# A Minibinder Against an Anti-Anti-Sigma Factor

The target was an anti-anti-sigma factor from Gammaproteobacteria.

Target sequence: MIELHRNGQRLAIAGELTIYHAAEVHAALVPLYAETELDIDLSGVSEFDTSGVQVLLLAKREMAQAGHALRLSGHSQAVLDVFALLELGGLFGDPQLLPAGGAPA

Starting binder sequence: SELDEEFKELLLKLFFKNVRRLRRAAKRVEEAEGEEAEARFEAFERLYKKIRALANLLKEYDDEETKEAMKEVEKIYERVARAIKSQ

Co-folded model of the target and the binder:
């Protein structure tokens, strides 16, 4: 099960961002590459695999090639586990800052 | 596909980066004794597990360099684990 909710330049993804739904999410993202900024909210992602990673990597590259900004936010634990394995935090910036766990000044 | 090749390159870069980390961590374990060696072994083992997970992802690409590197990684693991077990 996958649910996608767009509000302006933000796309919220809920459910399984996996091999079974990656193509659907990719198709939903393609038209959004035209936005000068895009925020993908991953807080509802309940399952995540390397197909999901590839979707996000493609989005990052397409936005960068267009000179547009891509931000990932709200990483669920399922997403965080895969990001840790693949050391993706630096590649996509630092998307996990919003809980009170930020570095002190 | 082009995306698939870029993902493979990312995985390969990460895999070999961690193999280099594993080699250094192995030396750090072997240079220590007692509780210090055990603590360093925990870090070494986390690297080993990560490398195995990355190698498993790379199996779909049938990459020969990865297969050869994993033979070395397994030998390093056996050597370091034996050293910890003996003292």
């Amino acid at each position: 099960m996958i649910e996608l909710h767009r509000n302006g330049q933000r796309l919220a993804i809920a459910g399984e961002l996996t091999i079974y739904h990656a193509a659907e999410v990719h198709a939903a993202l393609v038209p959004l590459y035209a936005e000068t900024e895009l925020d993908i909210d991953l807080s509802g992602v309940s399952e995540f695999d390397t197909s999901g990673v590839q979707v996000l990597l493609l989005a990052k590259r397409e936005m960068a090639q267009a000179g547009h900004a891509l931000r990932l936010s709200g990483h669920s634990q399922a997403v965080l586990d895969v990001f840790a394995l693949l050391e993706l935090g630096g590649l996509f910036g630092d998307p996990q800052l919003l809980p009170a766990g930020g570095a002190p000044a | 596909s082009e995306l698939d090749e870029e993902f493979k390159e990312l995985l390969l870069k990460l895999f070999f980066k961690n193999v280099r980390r594993l080699r250094r961590a192995a030396k750090r374990v072997e240079e220590a004794e007692g509780e210090e060696a055990e603590a360093r072994f925990e870090a070494f083992e986390r690297l080993y597990k990560k490398i195995r997970a990355l190698a498993n992802l790379l199996k779909e690409y049938d990459d020969e360099e990865t297969k050869e590197a994993m033979k070395e990684v397994e030998k390093i693991y056996e050597r370091v684990a034996r050293a910890i077990k003996s003292q």

Every structure and binding outcome described here was predicted by computation, and none was measured.

## The first helix and its neighbors

The first design, L10V+R21K, was predicted to bind the target far worse than the starting binder, which served as the baseline. Binder L10 had only grazed target L88, while R21 had formed a salt bridge with target E87. The variant could not be placed reliably on the target. Lysine keeps arginine's charge but has less reach, and valine is smaller than leucine, so either swap could have contributed.

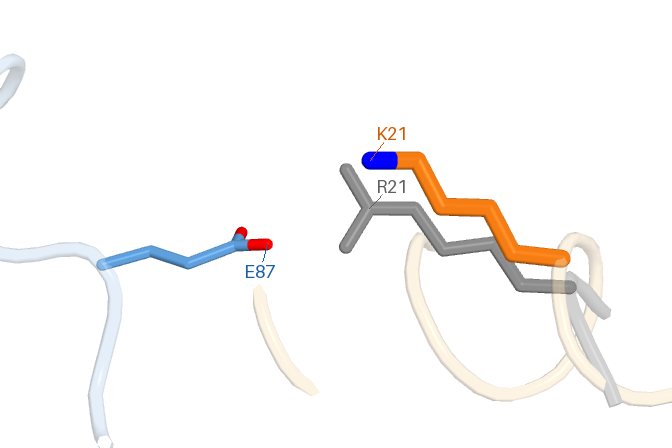
R21K beside target E87, with the old side chain in gray, the new one in orange and target residues in blue. In every panel, a dashed line is a polar contact in that particular model; the text follows the consensus of the predictions, so the two can differ.

Once F7Y+A53M+L57P was introduced, the binder was expected to be far weaker, and its position became uncertain. F7, on the first helix, had nestled against target T50, V53, Q54 and L86. On the second helix, A53 had met target L85 and L57 had met target T50. Proline tends to break helices, making it a plausible culprit, though the added bulk at 7 and 53 could also have interfered.

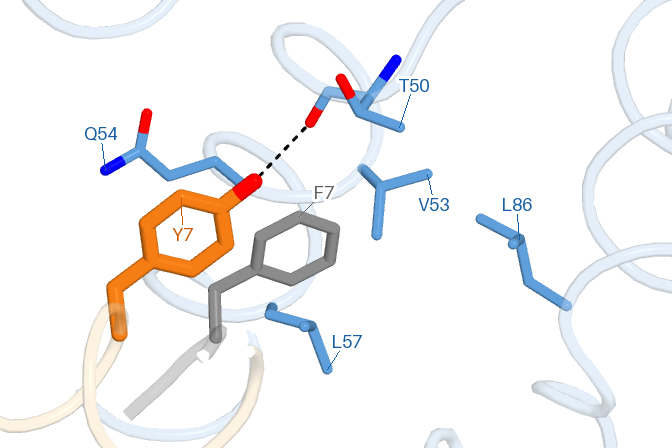
F7Y among target T50, V53, Q54, L57 and L86.

Carrying E2M+F7Y+K50Y, the binder was greatly impaired in predicted binding, again without a dependable placement. Binder E2 had scarcely reached target R61, but K50, on the second helix, had lain against target L85 and E87 and paired with the latter's charge. Tyrosine cannot supply that salt bridge. F7Y had now appeared in two losing designs, though never alone.

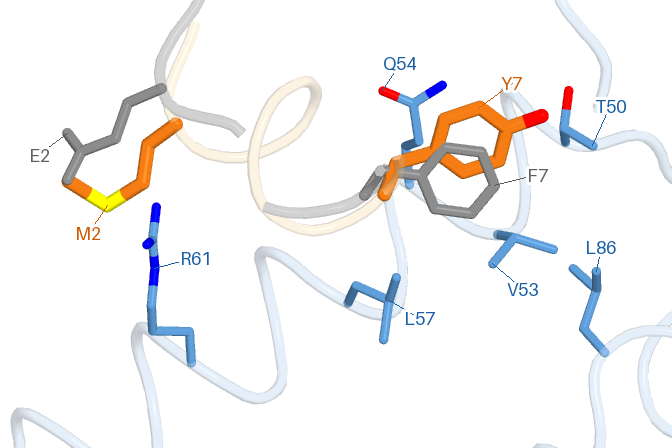
F7Y and E2M laid onto the earlier pose, near target T50, V53, Q54, L57, R61 and L86.

## The target's E87 loop

R21L sent predicted binding down against the baseline. Leucine could not replace the binder's salt bridge to target E87, and no trustworthy complex emerged. Because this swap stood alone, it suggested that the arginine helped anchor the binder to the acidic loop.

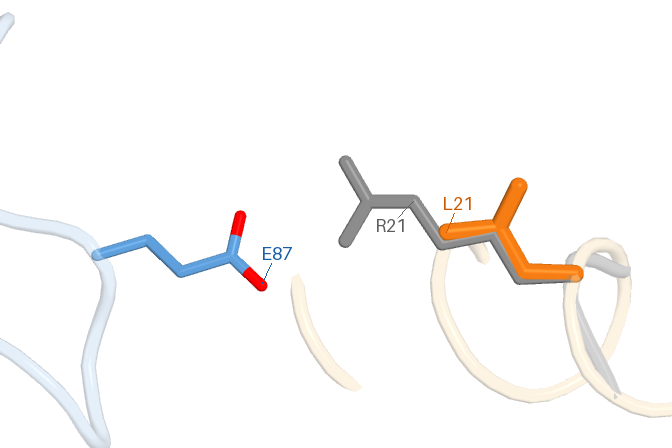
R21L laid onto the earlier pose, beside target E87.

The L10Y variant was predicted to bind the target better. Where leucine had merely brushed target L88, tyrosine packed against it and hydrogen-bonded to the backbone of target L86 and E87. A large ring tipped with a hydroxyl apparently suited a site offering both a greasy surface and polar backbone atoms. This design became the baseline.

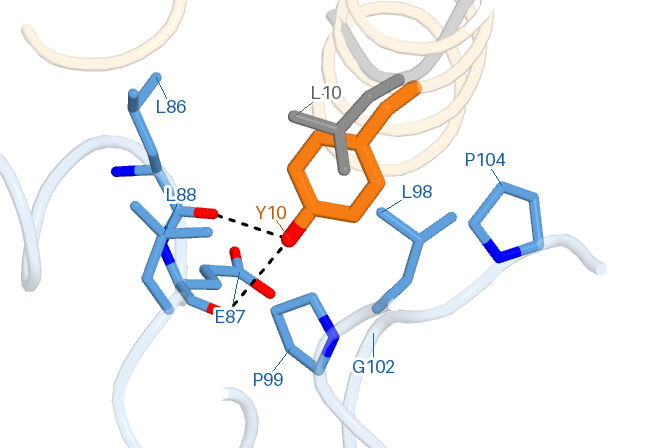
L10Y with the old binder laid onto the new pose, near target L86, E87, L88 and P99.

With K13F+L14M in place, the binder became far weaker in the prediction and had no well-defined placement. Binder K13 had made no lasting target contact, whereas L14 had rested on target L86 and E87. The longer methionine may have fitted that spot poorly, but the new phenylalanine could equally have been responsible.

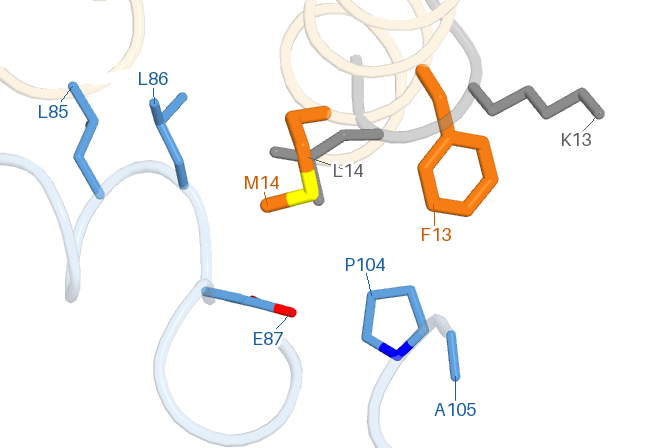
L14M and K13F near target L85, L86, E87, P104 and A105.

Bearing L14Q alone, the binder was severely impaired in modelled binding. The leucine's fit against target L86 and E87 gave way to an uncertain complex. Glutamine is longer and polar, which suggested that binder position 14 needed a compact, nonpolar side chain.

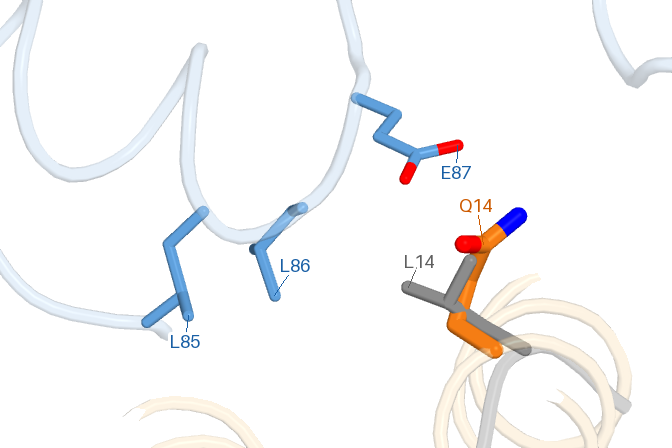
L14Q beside target L85, L86 and E87.

## Around target Q54, R61 and L85

D4E+E6M+L54R brought predicted binding far below the baseline. Binder position 4 still only skimmed target Q54, and M6 gave up the salt bridge that E6 had made with target R61. On the second helix, R54 kept the leucine's contact with target L85, added a hydrogen bond to its backbone and formed a salt bridge with target E87.

Elsewhere, however, binder R21 lost its own bridge to E87, F7 left target L86, and K50 left target L85. The new arginine may have displaced established contacts, although its effect could not be separated from that of the other swaps.

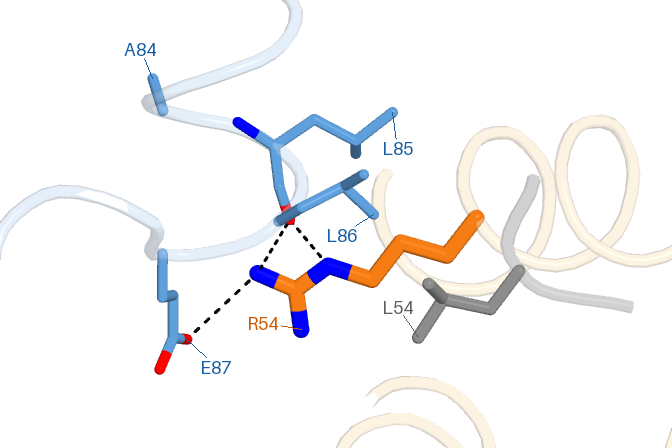
L54R beside target A84, L85, L86 and E87.

The L3I variant was expected to bind about as well as the baseline. Near the start of the first helix, the side chain's contact moved from target L58 to target L57. One hydrophobic contact seemed to substitute for another, and the swap was not kept.

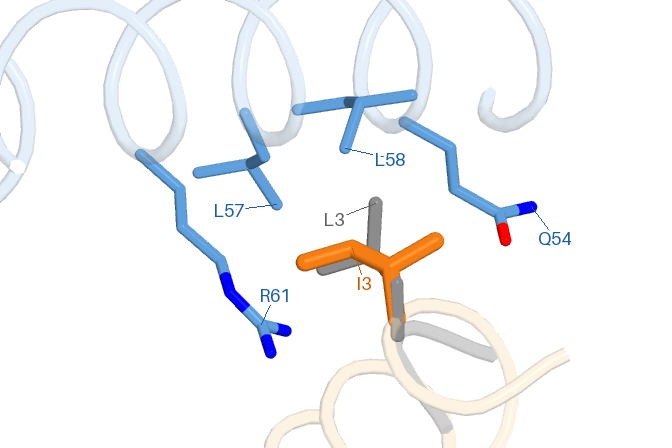
L3I near target Q54, L57, L58 and R61.

## The surface at target L85 and L86

Once L11M+L14V+E60Q was introduced, the binder was predicted to be tighter. M11 settled against target L86, which L11 had hardly reached, while the smaller V14 kept its contact with target E87 but let go of L86. Q60, on the second helix, lightly touched target T50, where glutamate had made no steady contact. Binder D4 also gained a hydrogen bond to target Q54, and binder L57 gained contact with target L85 and L86.

The flexible methionine and compact valine may have let the helices sit more closely, but no swap could be credited individually. All three passed into the new baseline.

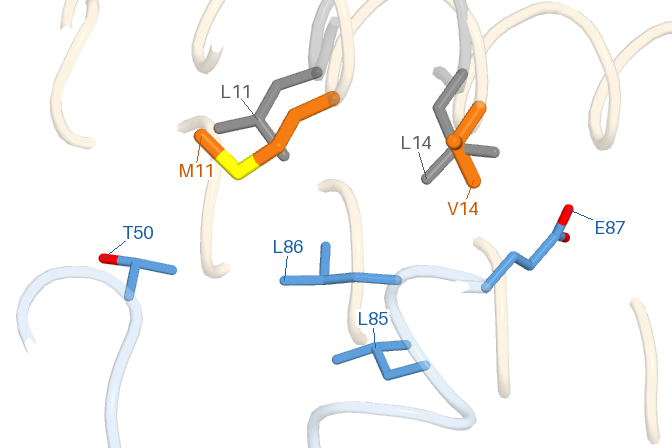
L14V and L11M near target T50, L85, L86 and E87.

Carrying A83I, the binder was essentially unchanged in predicted binding. Neither side chain at this position on the third helix made a lasting target contact, so the extra hydrophobic bulk presumably had nothing to engage. Alanine was retained.

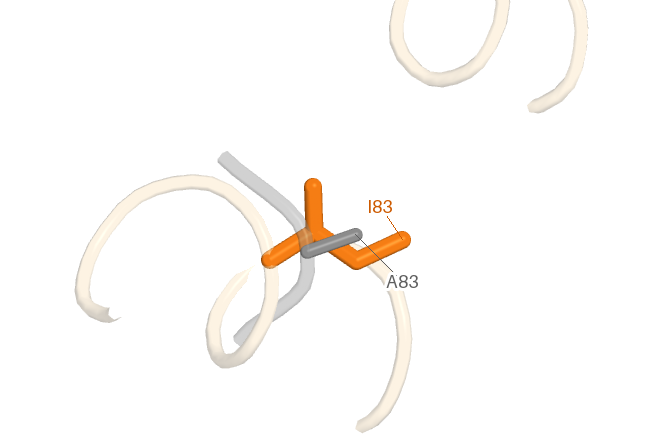
A83I, with no target residue close enough to be drawn.

K50I+L54V drove computed binding far down and left the binder's placement unresolved. Both original residues had lain against target L85, and K50 had also formed a salt bridge with target E87. The swaps removed that charge and put two β-branched residues, less favorable in helices, side by side. Lost contacts and a less stable helix were both possible explanations.

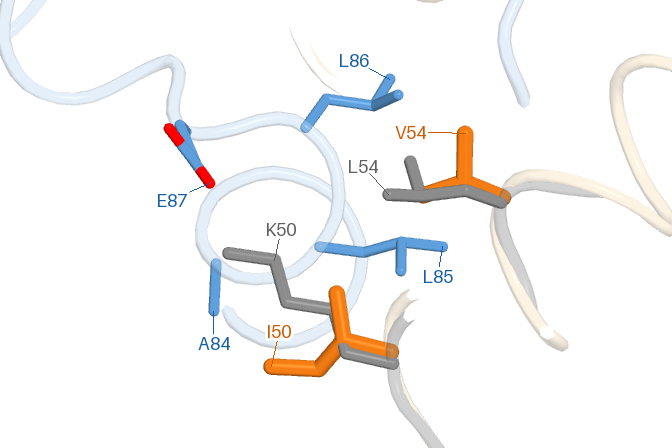
K50I and L54V laid onto the earlier pose, near target A84, L85, L86 and E87.

The M11Y+V14Y variant was predicted to bind far worse, with no reliable arrangement on the target. Binder M11 had fitted against target L86 and V14 against target E87. Two rigid rings on neighboring helical turns probably demanded more room than this surface offered.

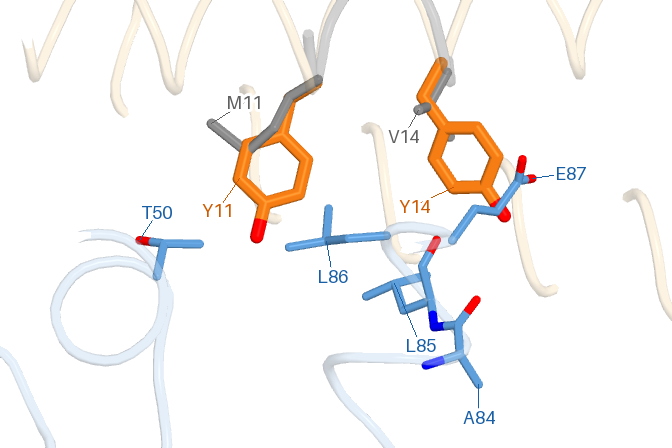
M11Y and V14Y laid onto the earlier pose, near target T50, A84, L85, L86 and E87.

With L54T introduced, the binder was expected to be much weaker. Threonine lost the leucine's packing against target L85 and only grazed target L86. The effects reached the first helix: binder F7 left target T50, Q54 and L86 for L91, and binder L3 met target R61. This single swap suggested that L54 helped hold the whole interface in register, consistent with the losses in the earlier designs that replaced it.

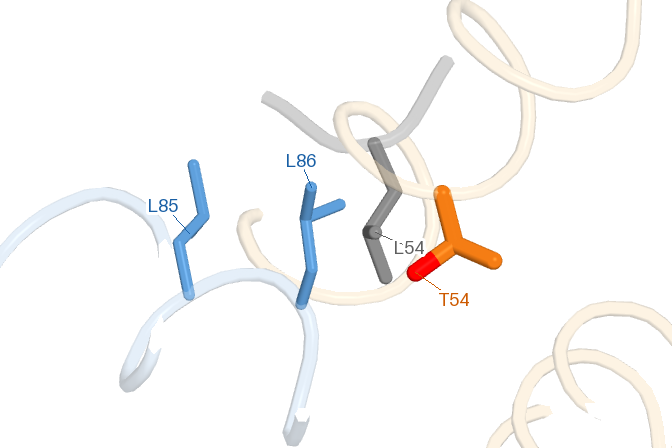
L54T beside target L85 and L86.

## The first helix from target Q54 to L97

Bearing Y10S+L54E, the binder was greatly impaired in modelled binding and adopted a different pose. Y10 had hydrogen-bonded to the backbone of target L86 and E87 and lain against target L88 and L91, whereas S10 only brushed target L58 and R61. Binder E54 abandoned target L85, forming a salt bridge with target R61 and touching L91. These contacts in a new orientation apparently did not make up for the ones surrendered.

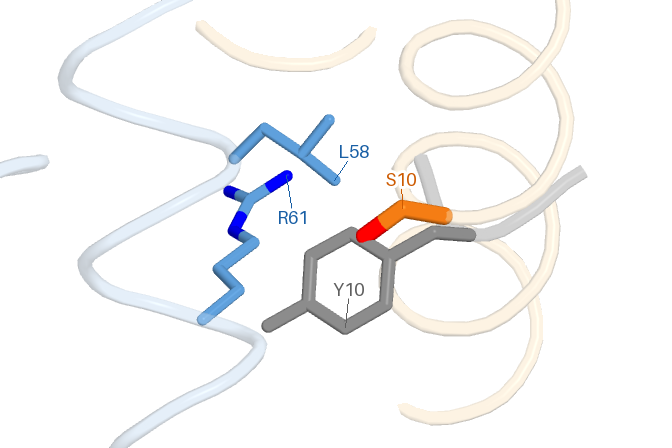
Y10S with the old binder laid onto the new pose, near target L58 and R61.

D4R+K13E moved predicted binding up from the baseline. Binder R4 only grazed target Q54, to which D4 had been hydrogen-bonded, and position 13 had no steady target contact before or after. The contacts did not explain the gain, though the two charge reversals might have altered helix stability or longer-range electrostatics. Both swaps were carried into the new baseline.

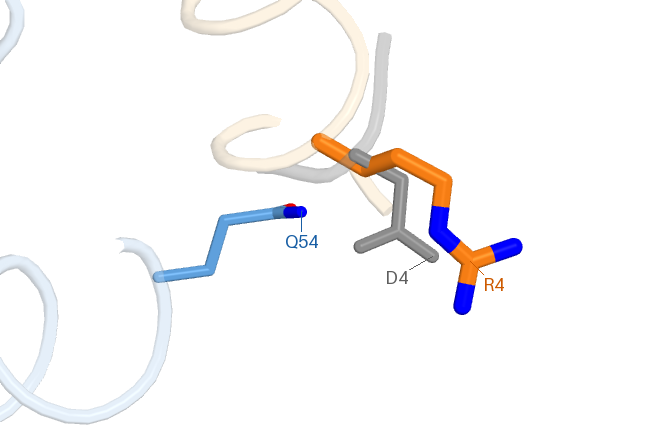
D4R beside target Q54.

The Y10F+K50R variant was predicted to bind far worse. Binder F10 still met target L88 and L91, but it lost the tyrosine's contact with target L97 and, lacking a hydroxyl, its hydrogen bonding to the backbone of L86 and E87. Binder R50 kept the packing on target L85 and the salt bridge to E87, while adding hydrogen bonds to the backbone of A84 and L85. The missing hydroxyl was the likelier cause, though the arginine could not be ruled out.

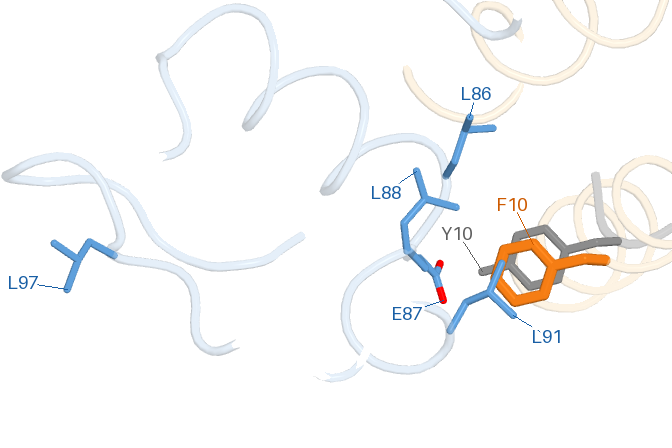
Y10F among target L86, E87, L88, L91 and L97.

Once Y10M+V14F was introduced, the binder became far weaker by prediction. M10 scarcely reached target L91 and made none of the tyrosine's backbone hydrogen bonds. F14 touched target L86 as well as E87, but binder K17 lost its salt bridge to E87 and binder N18 lost its hydrogen bond there. Binder L57 picked up target D49, and Q60 met target I19 and hydrogen-bonded to T50. Losing the tyrosine, adding bulk at 14, or both may have shifted the binder away from the loop.

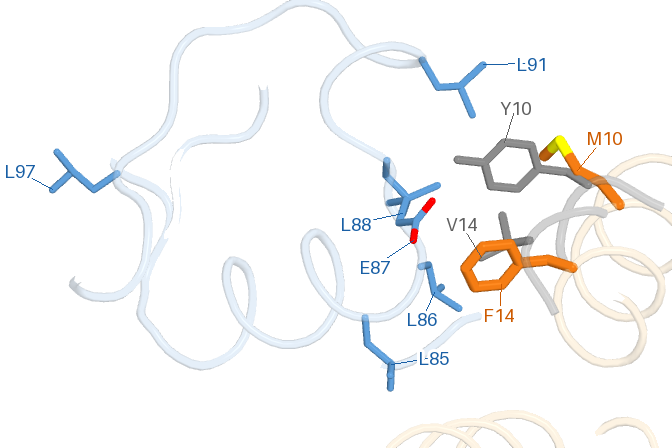
Y10M and V14F near target L85, L86, E87, L88, L91 and L97.

## The complete interface

The best design carried D4R+L10Y+L11M+K13E+L14V+E60Q. It was predicted to bind far better than the starting binder, and its interface was modelled with confidence.

Final binder sequence: SELREEFKEYMLEVFFKNVRRLRRAAKRVEEAEGEEAEARFEAFERLYKKIRALANLLKQYDDEETKEAMKEVEKIYERVARAIKSQ

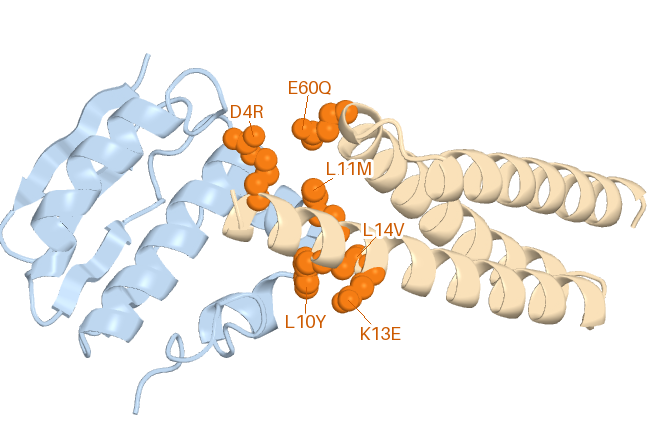
The final complex, with the target in pale blue, the binder in pale orange and the side chains that differ from the start as orange spheres.

The predictions favored a binder that surrounded target E87 with complementary groups: positive charges from K17, R21 and K50, and a hydrogen bond from N18. They also favored tyrosine at binder position 10, whose hydroxyl could reach the backbone of target L86 and E87 while its ring lay against L88, L91 and L97.

Nonpolar side chains carried the rest of the modelled interface. Binder F7 covered target T50, V53, Q54 and L57, and position 3 accepted leucine or isoleucine beside target L57 and L58. Binder M11 met target L86, and position 14 suited a compact residue, valine or leucine. On the second helix, A53, L54 and L57 gathered around target L85, with leucine clearly preferred to threonine at 54.

The predictions argued against removing the charge at binder position 21 or placing polar residues at 14 or 54. Less directly, since these swaps came in combinations, they discouraged aromatic bulk at 11 and 14, proline within the second helix, and replacing F7, Y10 or K50. Favored designs preserved the contacts around the target's L85, L86 and E87, and new salt bridges gained at their expense did not rescue predicted binding.